# Mutating a nanobody against ribosomal protein bS20

The target was bS20, a bacterial protein of the small ribosomal subunit.

Target sequence: MPNIRSAEKQLRASRRKAERNKAAISRIKTETKKFLMYLNAKDVNSAKTQISLVSSLLDKAAKKNIIHSNTASRKKSRLMKKLSLVESQSSATQA

Starting nanobody: DVQLQESGGGLVQAGGSLRLSCAASGSLSSFRLVGWWRQAPGKEREFVARINSAGSIFLADSVKGRFTISIDSAENTLALQMNRLKPEDTAVYYCFAIDDDFYWGQGTQVTVSS

Computed backbone of the complex, before any changes:
Amino acid sequence: MPNIRSAEKQLRASRRKAERNKAAISRIKTETKKFLMYLNAKDVNSAKTQISLVSSLLDKAAKKNIIHSNTASRKKSRLMKKLSLVESQSSATQA
Amino acid sequence: DVQLQESGGGLVQAGGSLRLSCAASGSLSSFRLVGWWRQAPGKEREFVARINSAGSIFLADSVKGRFTISIDSAENTLALQMNRLKPEDTAVYYCFAIDDDFYWGQGTQVTVSS
Repeated sequence: MPNIRSAEKQLRASRRKAERNKAAISRIKTETKKFLMYLNAKDVNSAKTQISLVSSLLDKAAKKNIIHSNTASRKKSRLMKKLSLVESQSSATQA
Repeated sequence: DVQLQESGGGLVQAGGSLRLSCAASGSLSSFRLVGWWRQAPGKEREFVARINSAGSIFLADSVKGRFTISIDSAENTLALQMNRLKPEDTAVYYCFAIDDDFYWGQGTQVTVSS
């Protein structure tokens, strides 16, 4: 009978971990959408600040094994390419 | 929990003008960025115009010289003045705002007939 309380404690811990992982993924998604909106609105300074936040969240999630490190690296690379494209377009527009 | 509500859409002949308004439940000056997007039927959303927290204005190339964006601080409304409208300006126009989250209005239909 003593194993019932230990199993319940482990189940609660597993549920808390799952909720934290889901929250981390949801935040990455939200902050990435903000980055994309800053890019589309041509607010390059806000986009630069936002990509640093998204990169940090991706790195933290990879360290916690919430996402694979390859997934984090690939997403960061894709977001940086989008930023570089917009920066190039902004320079051409001003010329 | 910000709510955005657009108004001023309608049917207008080419060459005409419309003024869109967006009322916000929170202070518009507190957002990092406020602005307008549009979506024509069967097309992706398209950026139109924005004002950031520094007061910097940016308009898409397709609307420069025809559209003006402004904030009325007294009324706490975001406005889009649309002049010399063309049929290709036909779309649902969305107000948007960004701070710690991002918010969209429900949209207002603008139809420009030739």

The site ran along a target helix carrying T30, K33, K34, M37, Y38, N40 and A41, through a loop at K42 and D43, and into a helix carrying N45, S46 and T49. Numbering is sequential along each chain and follows no antibody scheme.

Every structure and binding effect here came from a computer prediction, and none was measured. Each round mutated the best design so far, called the parent sequence. The starting nanobody could not be placed reliably on the target.

## The CDR2 and CDR3 loops

Round 1 made R50->Y + N52->R in the binder's CDR2, where neither residue had an assignable contact. Predicted binding was essentially unchanged, and the parent sequence stayed. The variant's position was also uncertain, so it revealed little about either side chain.

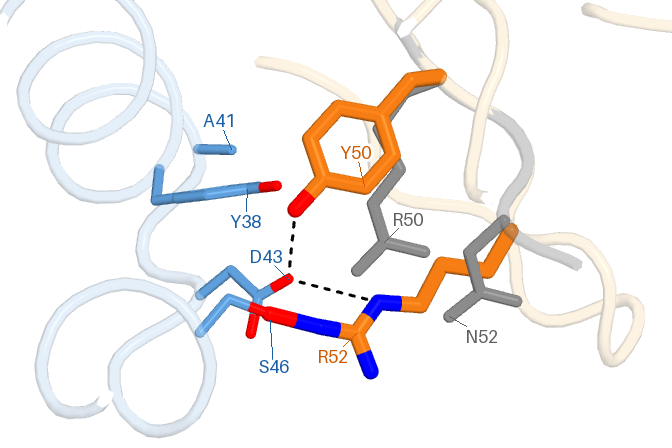
R50->Y + N52->R near target Y38, A41, D43 and S46, with old side chains in gray, new ones in orange and target residues in blue. Here and below, any dashes link polar atoms that lie close in one sampled model; only those that persist from model to model count as bonds in the text.

Round 2 combined F58->E + I98->N, in CDR2 and CDR3, again with no known contacts to go on. The calculation disfavored the pair, and it was dropped. No reliable placement emerged. Trading hydrophobic side chains for polar ones may have removed useful surface, but no structure supported that guess.

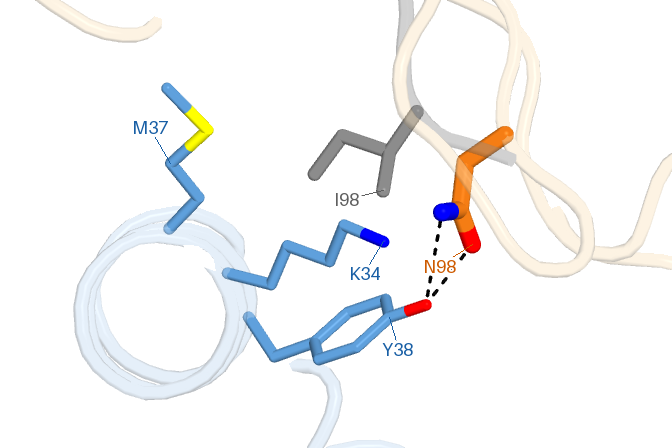
I98->N near target K34, M37 and Y38.

Round 3 tried D100->P, at a CDR3 aspartate with no established partner. This variant was predicted to bind more tightly and became the parent sequence. A credible complex appeared, with the backbone of P100 hydrogen-bonded to target Y38. Proline restricts the backbone and carries no charge, so it may have steadied the loop in a shape that suited the helix.

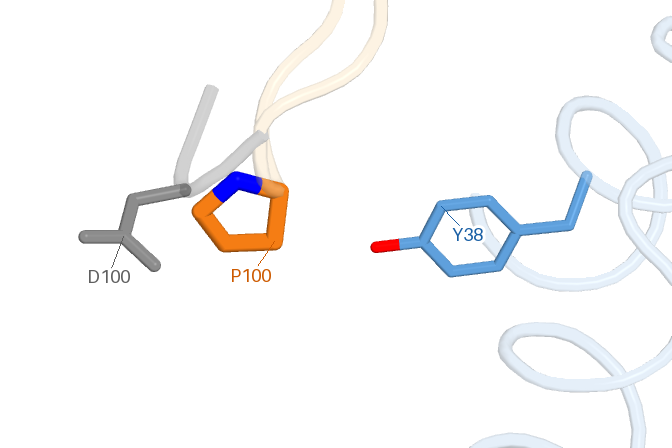
D100->P beside target Y38.

In round 4, F58->H replaced a CDR2 ring that lay against target K42, Q89 and S90. The calculation strongly disfavored it, and F58 stayed. The complex became uncertain again. Histidine is smaller and more polar than phenylalanine, and probably made a poorer cover for the hydrocarbon stem of that lysine.

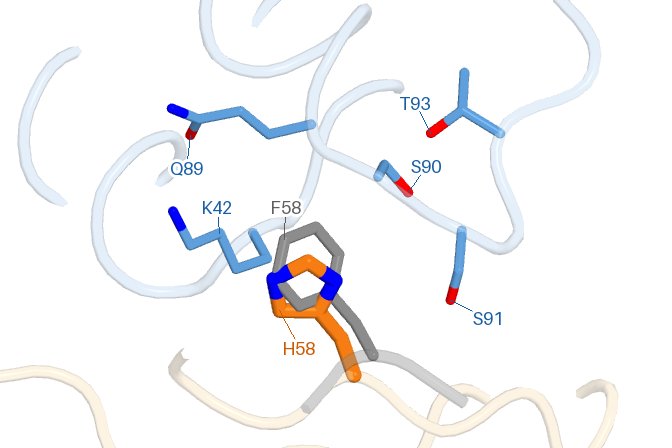
F58->H near target K42, Q89, S90, S91 and T93.

Round 5 made D99->G, removing a CDR3 side chain that had no consistent contact with the target. The variant was predicted to bind much more weakly and was discarded. It could not be placed reliably. Lost side-chain contacts could not explain this, though glycine may have made the loop too flexible in this sequence.

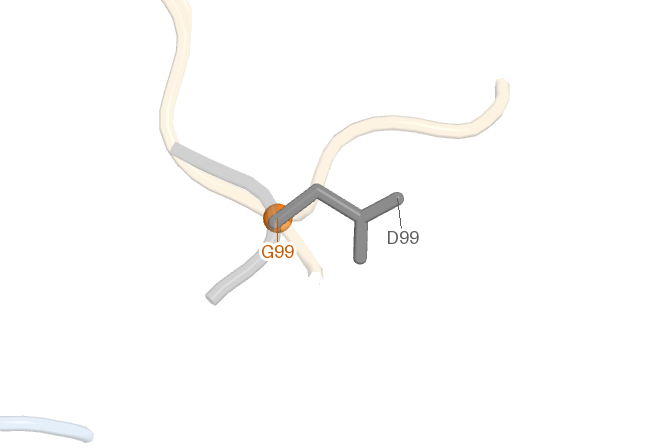
D99->G, with no target residue close enough to be drawn.

Round 6 paired L33->F + F58->Y. The binder's L33, in CDR1, rested against target D43, while F58 met target K42, Q89 and S90. Weaker binding was predicted, so the parent sequence stood. With no dependable structure for the variant, crowding by the larger ring at position 33 was only a possibility, and the two mutations could not be separated.

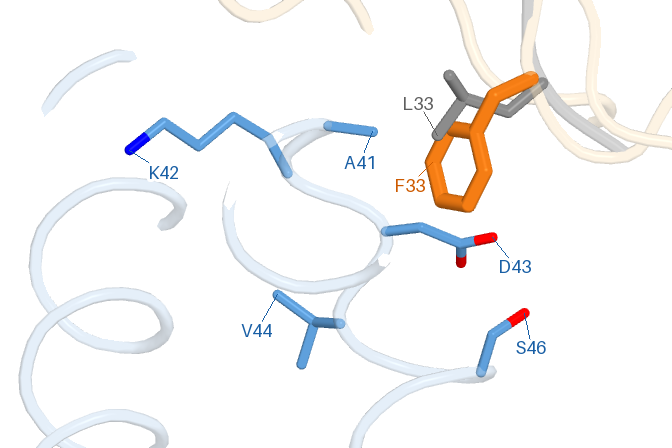
L33->F near target A41, K42, D43, V44 and S46.

Round 7 made D99->G + F102->I in CDR3. D99 had no lasting partner, and F102 lay against target M37 and Y38. The calculation favored this pair, which became the new parent sequence.

The nanobody shifted on the target. The G99 backbone hydrogen-bonded to target K34, and I102 settled against target K33, K34 and M37. In CDR1, R32 reached target Y38 and S46, and L33 reached Y38. Meanwhile the binder's W37, F47 and F58 gave up contacts with target A41, K42 and Q89, respectively. Since D99->G alone had been strongly disfavored, its effect depended on position 102. Perhaps the smaller isoleucine allowed a seating in which glycine could approach the helix, though F102->I was never tried alone.

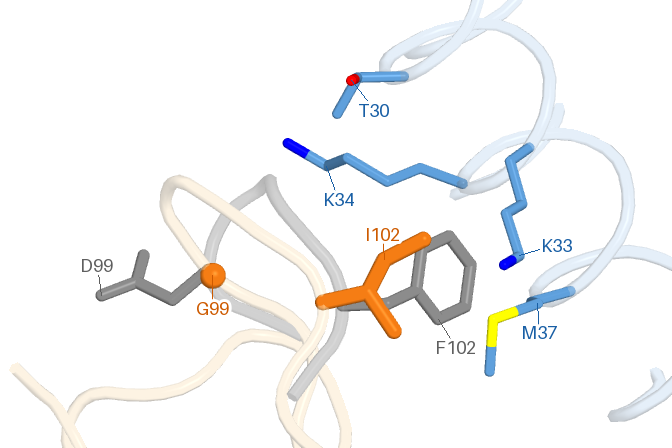
D99->G + F102->I near target T30, K33, K34 and M37.

## Contacts along the target helix and its adjoining loop

Round 8 tested R50->M + G99->V. The binder's R50 hydrogen-bonded to the backbone of target A41 and K42 and touched A41 and D43, while G99 held its backbone bond to target K34. Predicted binding fell sharply, and neither mutation was kept. The variant had no trustworthy placement. Methionine cannot donate arginine's side-chain hydrogen bonds, and valine restricts a backbone that glycine leaves free, so either could have been responsible.

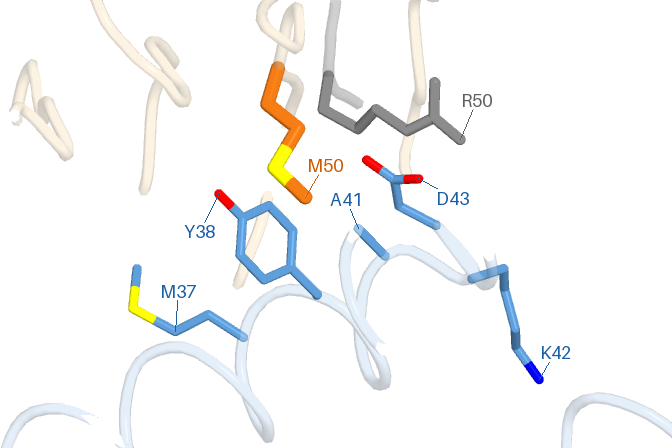
R50->M near target M37, Y38, A41, K42 and D43.

In round 9 the mutations were R32->K + I102->M. R32 had been touching target Y38 and S46, and I102 target K33, K34 and M37. The calculation showed no clear preference, leaving the parent sequence in place. K32 only grazed Y38, but M102 kept the isoleucine's partners. The binder's W37 gained contact with target M37 as I98 lost it, and the P100 backbone bonded to target K34. Both substitutions preserved side-chain character, positive at 32 and nonpolar at 102, which may explain the tolerance.

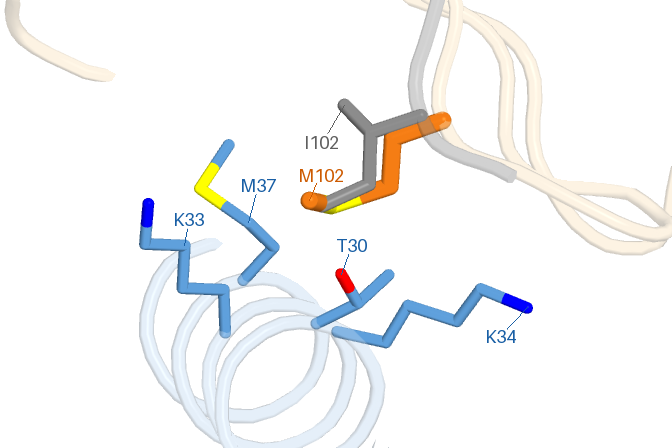
I102->M against target T30, K33, K34 and M37.

Round 10 brought R50->S + I98->L. R50 was bonded to the backbone of target A41 and K42, and I98 lay across target K34, M37 and Y38. The pair was heavily disfavored by the calculation and set aside. S50 scarcely reached A41, L98 lost M37, and CDR1 lost contacts with target Y38, S46 and D43. New contacts from W37 to target M37 and from P100 to target K34 did not compensate. Serine was probably too short to replace arginine, although leucine's different branching may also have mattered.

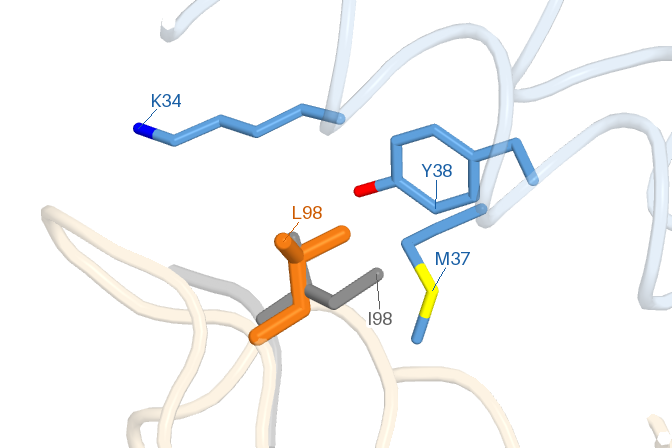
I98->L beside target K34, M37 and Y38.

Round 11 introduced F58->M + I102->Y, where F58 touched target K42 and I102 touched target K33, K34 and M37. This variant was predicted to bind more weakly and was not retained. M58 still met K42, and Y102 added target T30 to the old partners. F47 gained target K42 and P100 bonded to target K34, but R32 lost target S46 and W104 lost target M37. A bulky ring at 102 may have displaced its neighbors, or methionine may have covered the lysine less well.

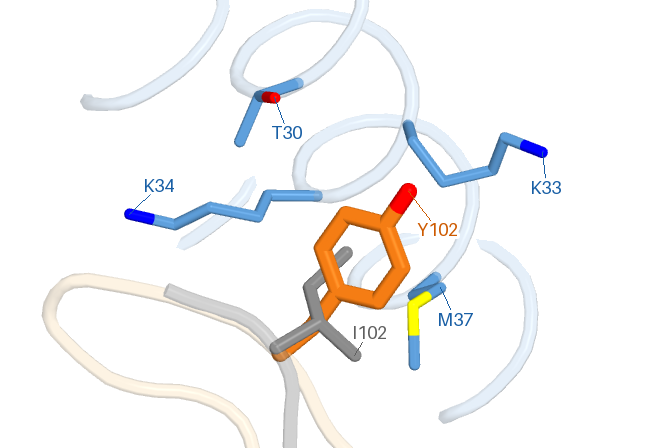
I102->Y against target T30, K33, K34 and M37.

For round 12, R32->L + G99->Q altered the residue touching target Y38 and S46 and the glycine bonded to target K34. Much weaker binding was predicted, and the parent sequence remained. L32 barely reached Y38, and Q99 had no stable partner. Although P100 bonded to target K34, L33 lost target D43, and I98 lost target K34 and M37. A side chain at 99 may have pushed CDR3 off the helix, while leucine lacked arginine's reach and charge.

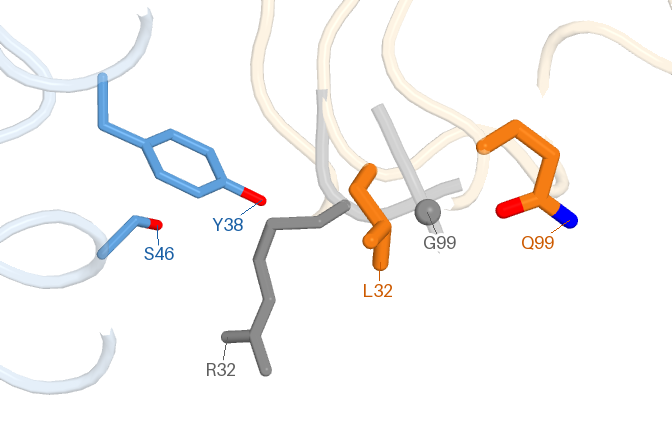
R32->L + G99->Q near target Y38 and S46.

Round 13 changed neighboring CDR3 residues with I98->M + G99->W. I98 covered target K34, M37 and Y38, and G99 bonded to K34. The calculation strongly disfavored the variant, so it was dropped. M98 kept the same partners, but W99 made no steady contact, and CDR1 lost contacts with target Y38, S46 and D43. As in rounds 8 and 12, the pattern suggested a need for glycine at 99, though each replacement came with a second mutation.

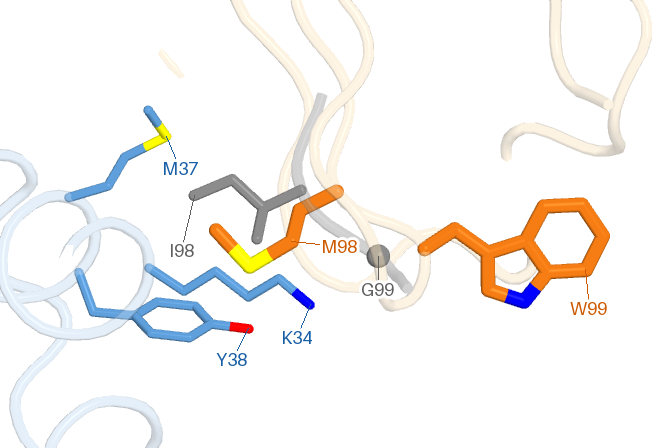
I98->M + G99->W near target K34, M37 and Y38.

## Side chains around target M37, K42 and S46

Round 14 made F58->Y + F96->V. F58 lay against target K42, and F96, at the base of CDR3, against target M37. Tighter binding was predicted, and both mutations entered the parent sequence.

Y58 kept the K42 contact, while V96 hardly touched M37. The framework residue W37 now lay against target M37 and exchanged its packing contact with target N40 for a hydrogen bond. R32 also gained a hydrogen bond to target S46. Shrinking residue 96 may have made room for the tryptophan to settle. Neither mutation was isolated, however, and F58->Y had been part of a disfavored pair in round 6.

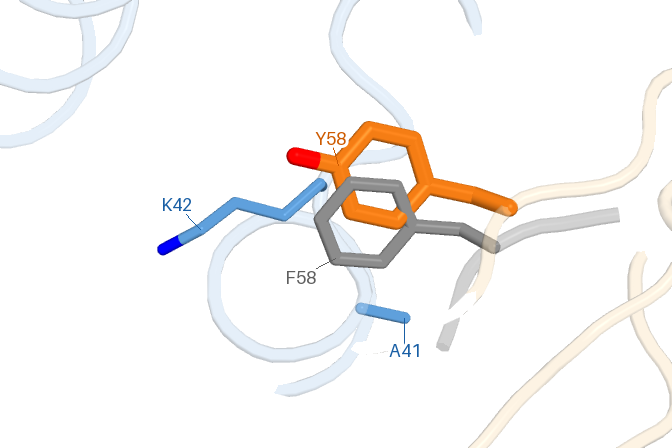
F58->Y beside target A41 and K42.

Round 15 turned to CDR1 with R32->L + L33->V. R32 touched target Y38 and hydrogen-bonded to target S46, and L33 touched target Y38 and D43. The variant was predicted to bind far more weakly and was rejected. V33 kept its partners, but L32 retained only Y38, and I98 lost target K34. Leucine's side chain cannot hydrogen-bond to serine, a plausible cost, though the shorter valine may have contributed.

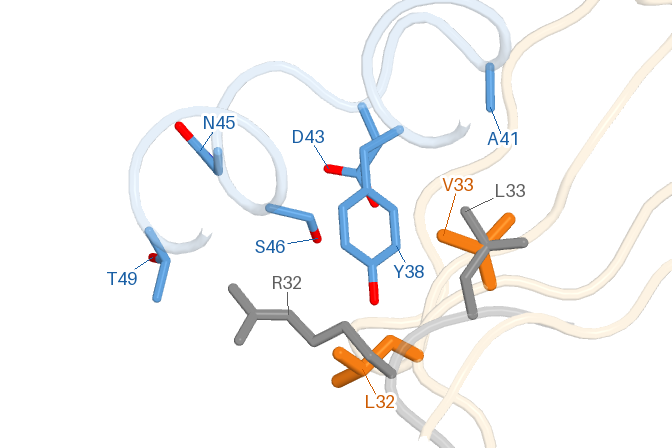
R32->L + L33->V near target Y38, A41, D43, N45, S46 and T49.

Round 16 tested I102->P alone, at the residue resting on target K33, K34 and M37. Predicted binding stayed about level, and isoleucine was retained. P102 met the same partners, and the P100 backbone bonded to target K34. A compact nonpolar side chain seemed sufficient for this patch of lysine stems and methionine.

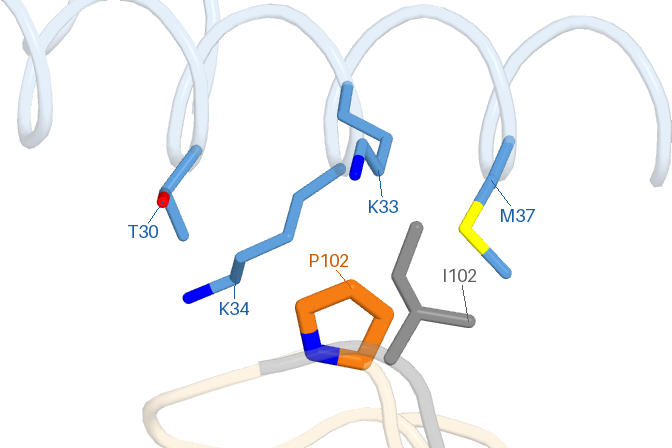
I102->P against target T30, K33, K34 and M37.

Round 17 combined R32->H + I102->F. R32 touched target Y38 and bonded to target S46, while I102 met target K33, K34 and M37. The calculation disfavored the pair by a wide margin, and the parent sequence stood. F102 kept those partners and P100 bonded to target K34, but H32 held only Y38. Histidine's shorter reach, the ring's bulk at 102, or both may have been the cause.

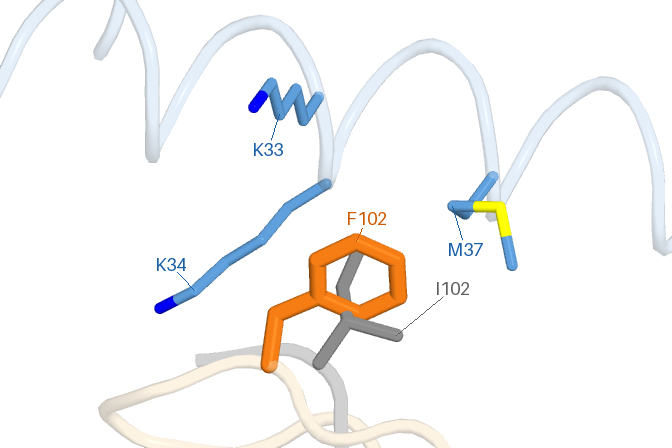
I102->F against target K33, K34 and M37.

## The assembled interface

The best design came from round 14 and carried F58->Y + F96->V + D99->G + D100->P + F102->I. It was predicted to bind much more tightly than the starting nanobody, with a confidently modelled interface.

Final nanobody: DVQLQESGGGLVQAGGSLRLSCAASGSLSSFRLVGWWRQAPGKEREFVARINSAGSIYLADSVKGRFTISIDSAENTLALQMNRLKPEDTAVYYCVAIGPDIYWGQGTQVTVSS

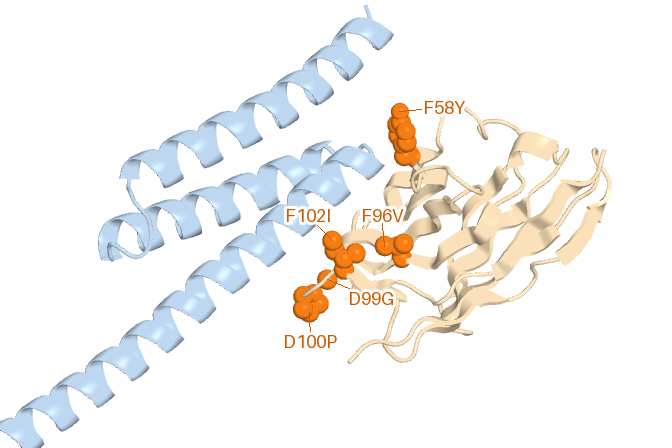
The whole final complex, with the target in pale blue, the binder in pale orange and side chains that differ from the start as orange spheres.

The predictions favored nonpolar cover for the target helix around K33, K34, M37 and Y38, supplied by the binder's I98, I102, W37 and W104. Position 102 accepted isoleucine, proline or methionine, while aromatic rings there appeared in disfavored pairs. CDR3 did best with proline at 100 and with glycine at 99, whose backbone bonded to target K34, though glycine was favored only once F102 had been replaced.

Around the target loop, the favored design used R50 to bond to the backbone of A41 and K42, N52 to bond to D43, and L33 to touch Y38 and D43. F47 lay against target N40 and A41, with W37 bonded to N40. The calculation preferred a long, positive side chain at 32, near target Y38 and S46, and phenylalanine or tyrosine at 58 against target K42, with tyrosine favored alongside a small valine at 96.

The predictions argued against histidine at 58. With less certainty, because the mutations came in pairs, they also argued against replacing G99 or I98, putting leucine or histidine at 32, or giving up R50 in the established interface.